The surface covered by the binder in this study lay on a PPOX class F420-dependent oxidoreductase from unclassified Acidobacteriota, and comprised several strands, adjoining loops and parts of helices. The binder was a 120-residue nanobody. All structures were modelled, and every effect on binding was a computational judgement of the modelled interface, not a measurement.

Target sequence: MAVKIPQALKKILEDKAYGHVVTFNPAGRPELTMVWMDVDGDELLFNTAEGRRKPDNIRRNPRVIVSVQDRNNPQTYAVFHGKARVTDAGADAHIDKLAKRFLGVEKYPYRQPNEKRVIVRIGVERISGYGWS

Starting nanobody: QVQLQESGGGLVQPGGSLRLSCAASGSDFSIYNMGWYRQDPGKGRELVALIWSSGRIQYAGSVKGRFTISRDNAKNTVYLEMSSLKPEDTAVYYCNAVELDDYDAAIAFWGQGTQVTVSS

Residues are numbered sequentially along each chain, not by an antibody scheme. Each round mutated the parent sequence, meaning the best nanobody so far. The starting nanobody could not be placed on the target with confidence, so its residues had no assignable contacts.

## Round 1: W52→Y and L100→I

W52→Y shrank an aromatic side chain in CDR2, while L100→I moved an aliphatic branch closer to the CDR3 backbone. The pair was a predicted downgrade to binding. The pose stayed uncertain, and the parent sequence was kept.

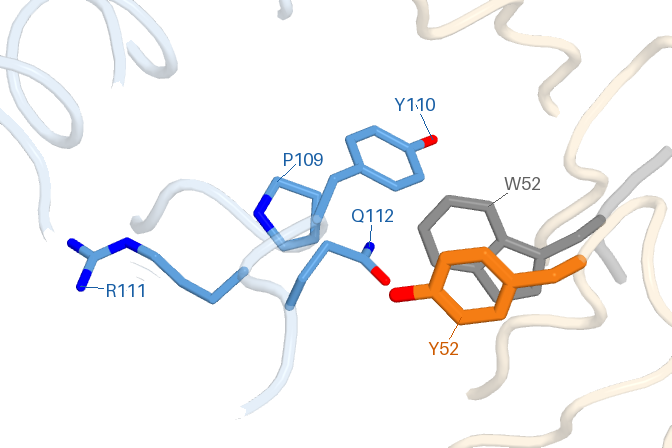
Binder W52→Y near target P109, Y110, R111 and Q112, with the old side chain gray, the new one orange and target residues blue. In every panel, a dashed line is a polar contact in that particular model; the description keeps to bonds found in a majority of the models.

## Round 2: A105→M

A105→M replaced a methyl group in CDR3 with a long, flexible hydrophobic chain. This lowered predicted affinity and was discarded. No reliable pose emerged to explain why.

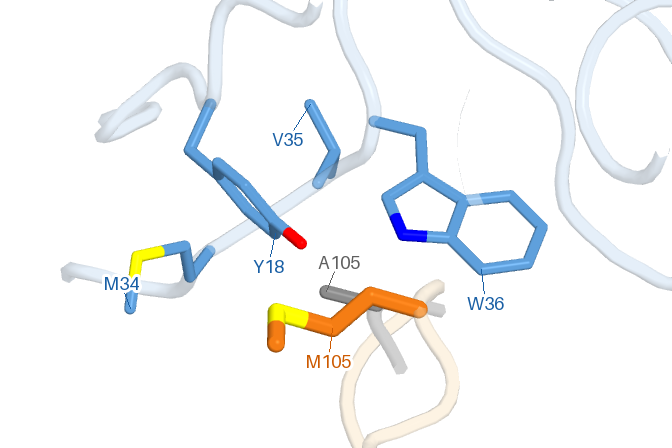
Binder A105→M with target Y18, M34, V35 and W36.

## Round 3: Y103→I and D104→F

Y103→I and D104→F exchanged a phenol and a carboxylate in CDR3 for two purely hydrophobic groups. The variant was predicted to bind less tightly than the parent sequence and was dropped. Added hydrophobicity here did not settle the pose.

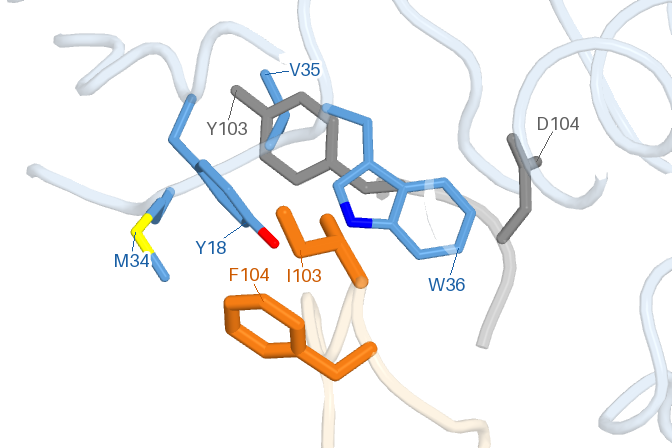
Binder Y103→I and D104→F with target Y18, M34, V35 and W36, the old binder overlaid on the new pose.

## Round 4: L50→T and Y103→S

L50→T in CDR2 and Y103→S in CDR3 introduced small hydroxyl-bearing residues. With both, the modelled grip was worse, and neither was retained. Lost packing surface may have mattered, although the placement remained unresolved.

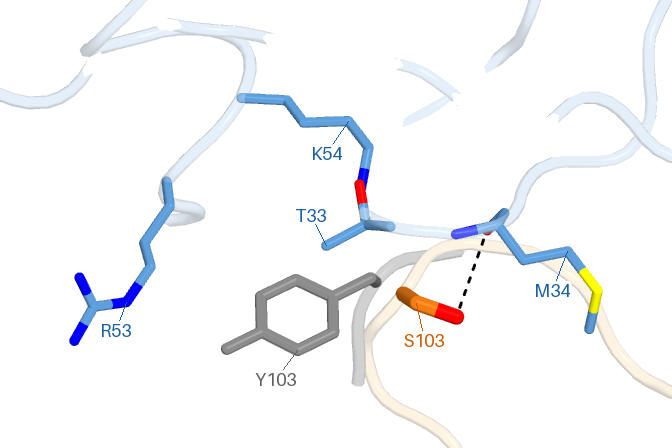
Binder Y103→S with target T33, M34, R53 and K54.

## Round 5: L50→F

L50→F kept this CDR2 position hydrophobic but made it larger and aromatic. It amounted to a downgrade in computed binding and was rejected. The ring gained no dependable contacts.

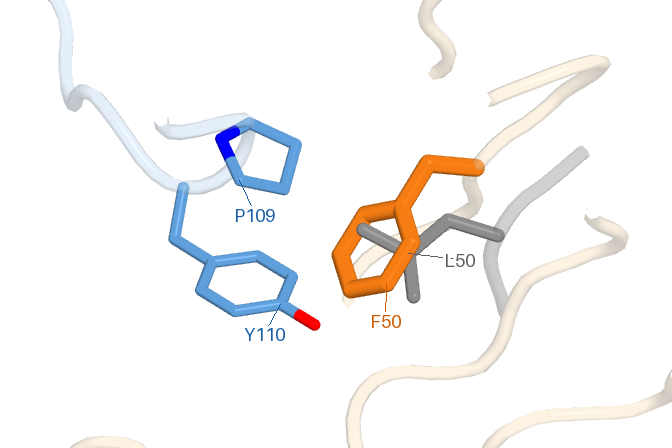
Binder L50→F with target P109 and Y110.

## Round 6: Y103→R and D104→G

Y103→R and D104→G added a positive charge to CDR3, removed a negative one and loosened the backbone. Predicted affinity fell, so the parent sequence stood. Without a credible pose, charge and flexibility could not be told apart as causes.

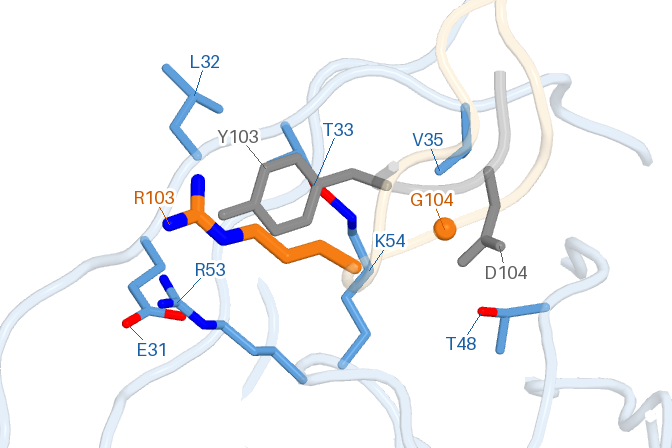
Binder Y103→R and D104→G with target residues including T33, V35, T48, R53 and K54.

## Round 7: R56→F

R56→F traded a charged hydrogen-bond donor in CDR2 for a nonpolar ring. The variant was expected to bind less tightly and was set aside. Its position on the target was still undetermined.

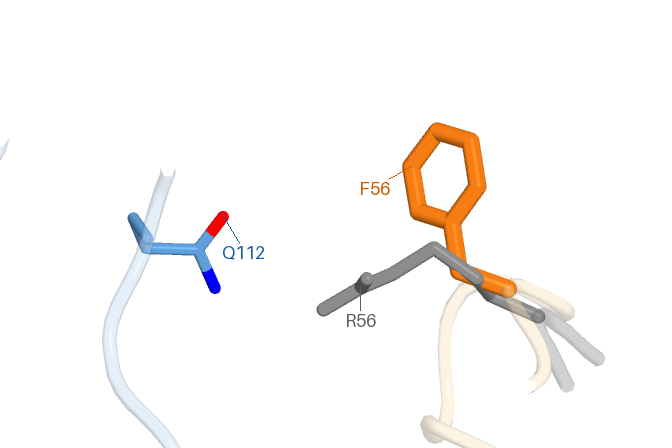
Binder R56→F with target Q112.

## Round 8: L50→F and Y103→L

L50→F and Y103→L added a ring to CDR2 and took one from CDR3. The nanobody held the target less well in the prediction, again lacking a defined pose. Both mutations were discarded.

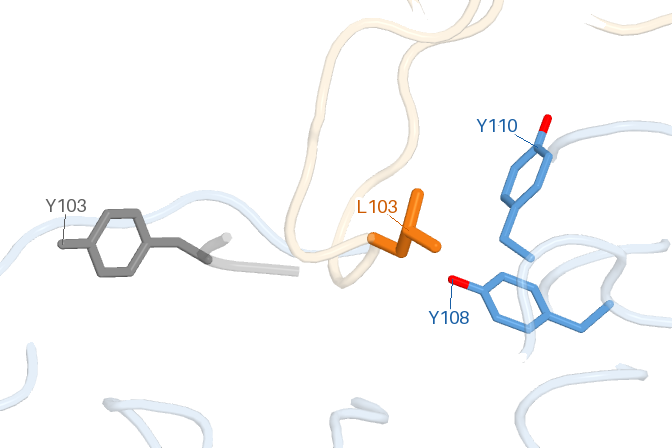
Binder Y103→L with target Y108 and Y110, the old binder overlaid on the new pose.

## Round 9: L50→Y and A108→R

L50→Y placed a phenol in CDR2, and A108→R a long cationic chain in CDR3. Together they were a predicted step down in binding and were not kept. No trustworthy interface was available to interpret.

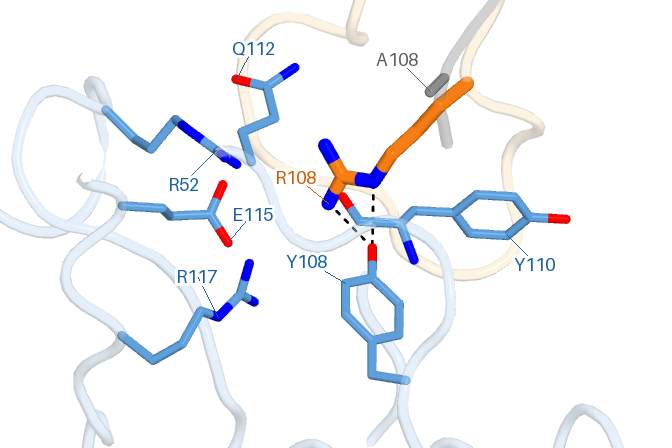
Binder A108→R with target R52, Y108, Y110, Q112, E115 and R117, the old binder overlaid on the new pose.

## Round 10: R56→Q and D104→G

R56→Q and D104→G removed a positive charge from CDR2 and a negative one from CDR3. Computed affinity dropped despite the unchanged net charge. The pose remained doubtful, and the parent sequence was retained.

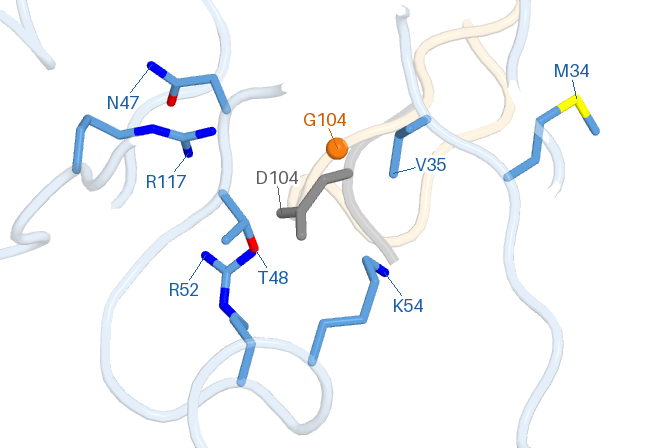
Binder D104→G with target residues including T48, R52, K54 and R117.

## Round 11: L50→G and D104→H

L50→G deleted a CDR2 side chain, while D104→H replaced a CDR3 carboxylate with an imidazole. Binding was predicted to be weaker than for the parent sequence, and the pair was dropped. The uncertain placement offered no explanation.

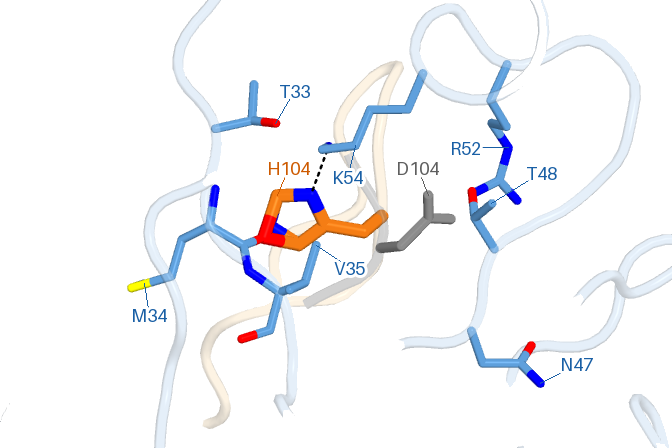
Binder D104→H with target residues including M34, T48, R52 and K54.

## Round 12: W52→Y and D101→F

W52→Y in CDR2 was paired with D101→F, which turned an acidic CDR3 residue into a hydrophobic aromatic one. Neither original residue had known contacts. With these mutations the predicted grip was far better, and the variant became the parent sequence.

The nanobody now adopted a defined pose, with its Y52 against target Y110 and its F101 against target M34. Methionine packs well with aromatic rings, so phenylalanine probably suited this patch better than a carboxylate, which is costly to bury. W52→Y had not sufficed alongside L100→I in round 1, which hinted at a role for F101, but neither mutation was tested alone.

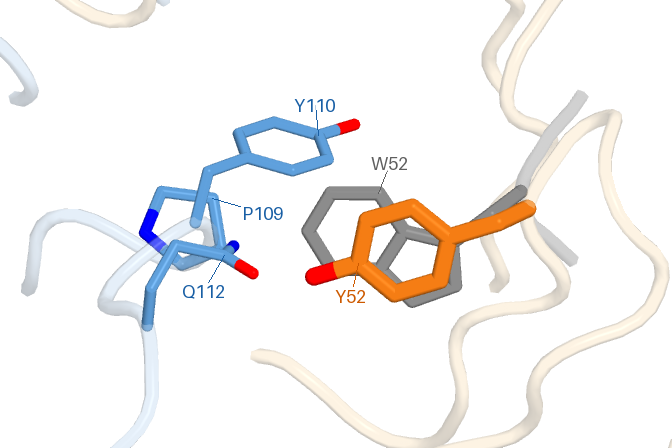
Binder W52→Y with target P109, Y110 and Q112.

## Round 13: A106→P

Binder A106 in CDR3 packed against target W36 and formed backbone hydrogen bonds with target Y18 and W36. A106→P was a large predicted downgrade and was rejected.

Proline preserved those local contacts, but the rest of the loop rearranged. Binder L100 lost its packing with target Y110, and the backbones of binder D102 and Y103 lost hydrogen bonds to target R52 and Y108, respectively. New contacts from binder D102 and A105 to target M34, and from binder D104 to target V35, apparently did not compensate. Proline's restricted backbone probably disfavored the loop shape that reached both sides of the site.

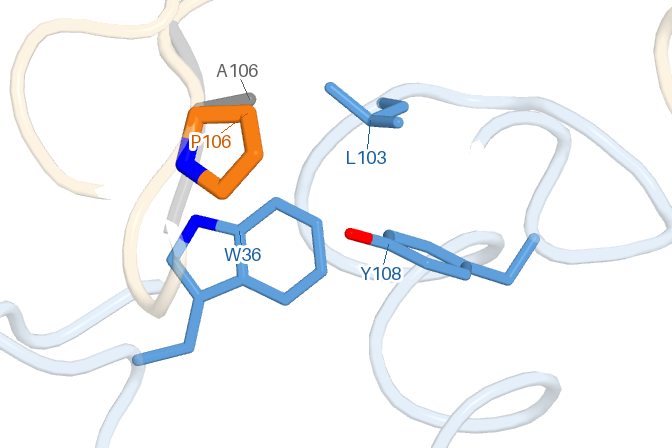
Binder A106→P with target W36, L103 and Y108.

## Round 14: V98→A and L100→I

Binder V98 and L100, both in CDR3, packed against target Y110. The combination of V98→A and L100→I raised predicted affinity and was carried forward.

A98 only grazed target Y110, whereas I100 maintained the packing. Binder A106 also gained contact with that ring, and the backbone of binder Y103 gained a hydrogen bond to target R52. Reduced bulk at position 98 and altered branching at 100 may have let the loop settle more closely, although their contributions were not separated.

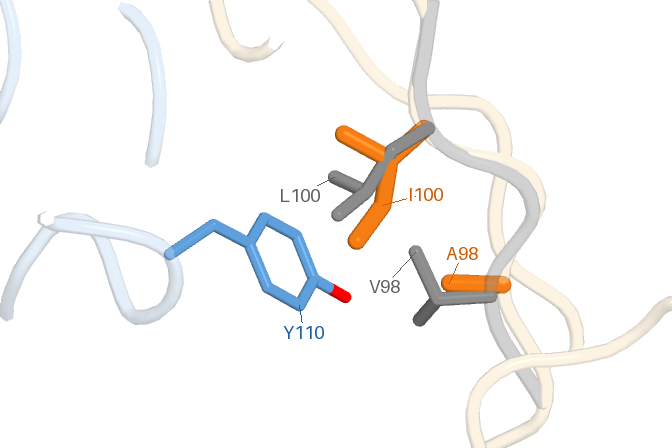
Binder V98→A and L100→I with target Y110.

## Round 15: A98→Y

Binder A98 made only marginal contact with target Y110, and A98→Y put a large aromatic group in its place. The variant was predicted to bind far less tightly, so alanine was kept. The pose could no longer be assigned confidently. Because valine and alanine had both been accommodated, tyrosine probably exceeded the available space.

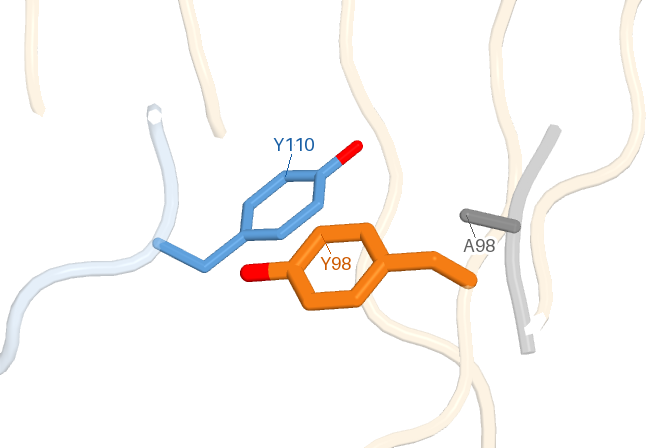
Binder A98→Y with target Y110.

## Round 16: N96→D

Binder N96, at the base of CDR3, lay at the edge of contact with target Y110. N96→D added a negative charge with little change in shape. The modelled grip improved, and the mutation was adopted. D96 touched target Y110 just as lightly, so direct contacts did not explain the gain. Longer-range attraction to the site's basic residues was one untested possibility.

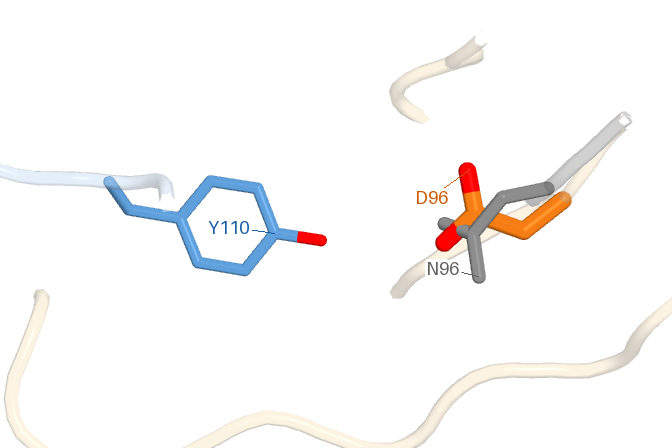
Binder N96→D with target Y110.

## Final design and target preferences

The best design carried W52→Y, N96→D, V98→A, L100→I and D101→F. Its modelled interface was confident, and its predicted binding was far better than that of the starting nanobody.

Final nanobody: QVQLQESGGGLVQPGGSLRLSCAASGSDFSIYNMGWYRQDPGKGRELVALIYSSGRIQYAGSVKGRFTISRDNAKNTVYLEMSSLKPEDTAVYYCDAAEIFDYDAAIAFWGQGTQVTVSS

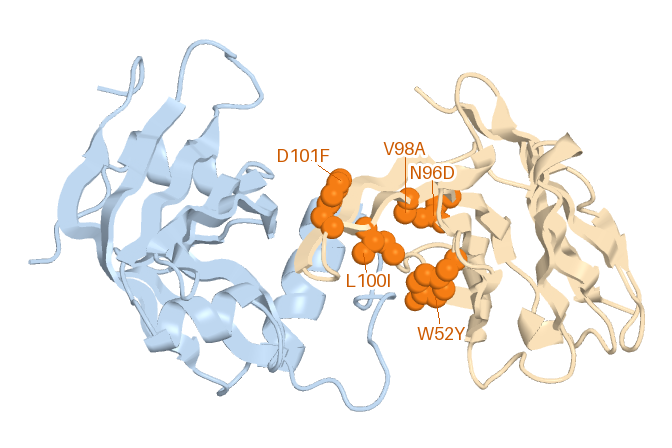
The final complex, with the target pale blue, the binder pale orange and side chains differing from the start as orange spheres.

The predictions favored aromatic and aliphatic packing around target Y110, supplied by binder L50, Y52, I100, Y103 and A106, together with a hydrophobic ring at binder 101 against target M34. Binder A105 fitted against target V35 and W36. The framework extended the interface: binder Y37, R45 and W110 packed against target V105, and the backbones of binder G44 and R45 hydrogen-bonded to target E106.

Polar recognition centred on binder D104, whose carboxylate formed salt bridges with target R52, K54 and R117, and which also hydrogen-bonded to target T48. The backbones of binder D102, Y103 and A106 added hydrogen bonds, while binder R56 and Q58 bonded to target Q112 and the backbone of target P109, respectively. Every variant altering binder 50, 56, 103, 104 or 105 fared worse, consistent with these roles, although all preceded a confident pose and most carried two mutations.

Overall, the predictions favored keeping that hydrophobic packing, acidic residues at binder 96 and 104, and a small side chain at 98. They most strongly disfavored a bulky ring at 98 and proline at 106.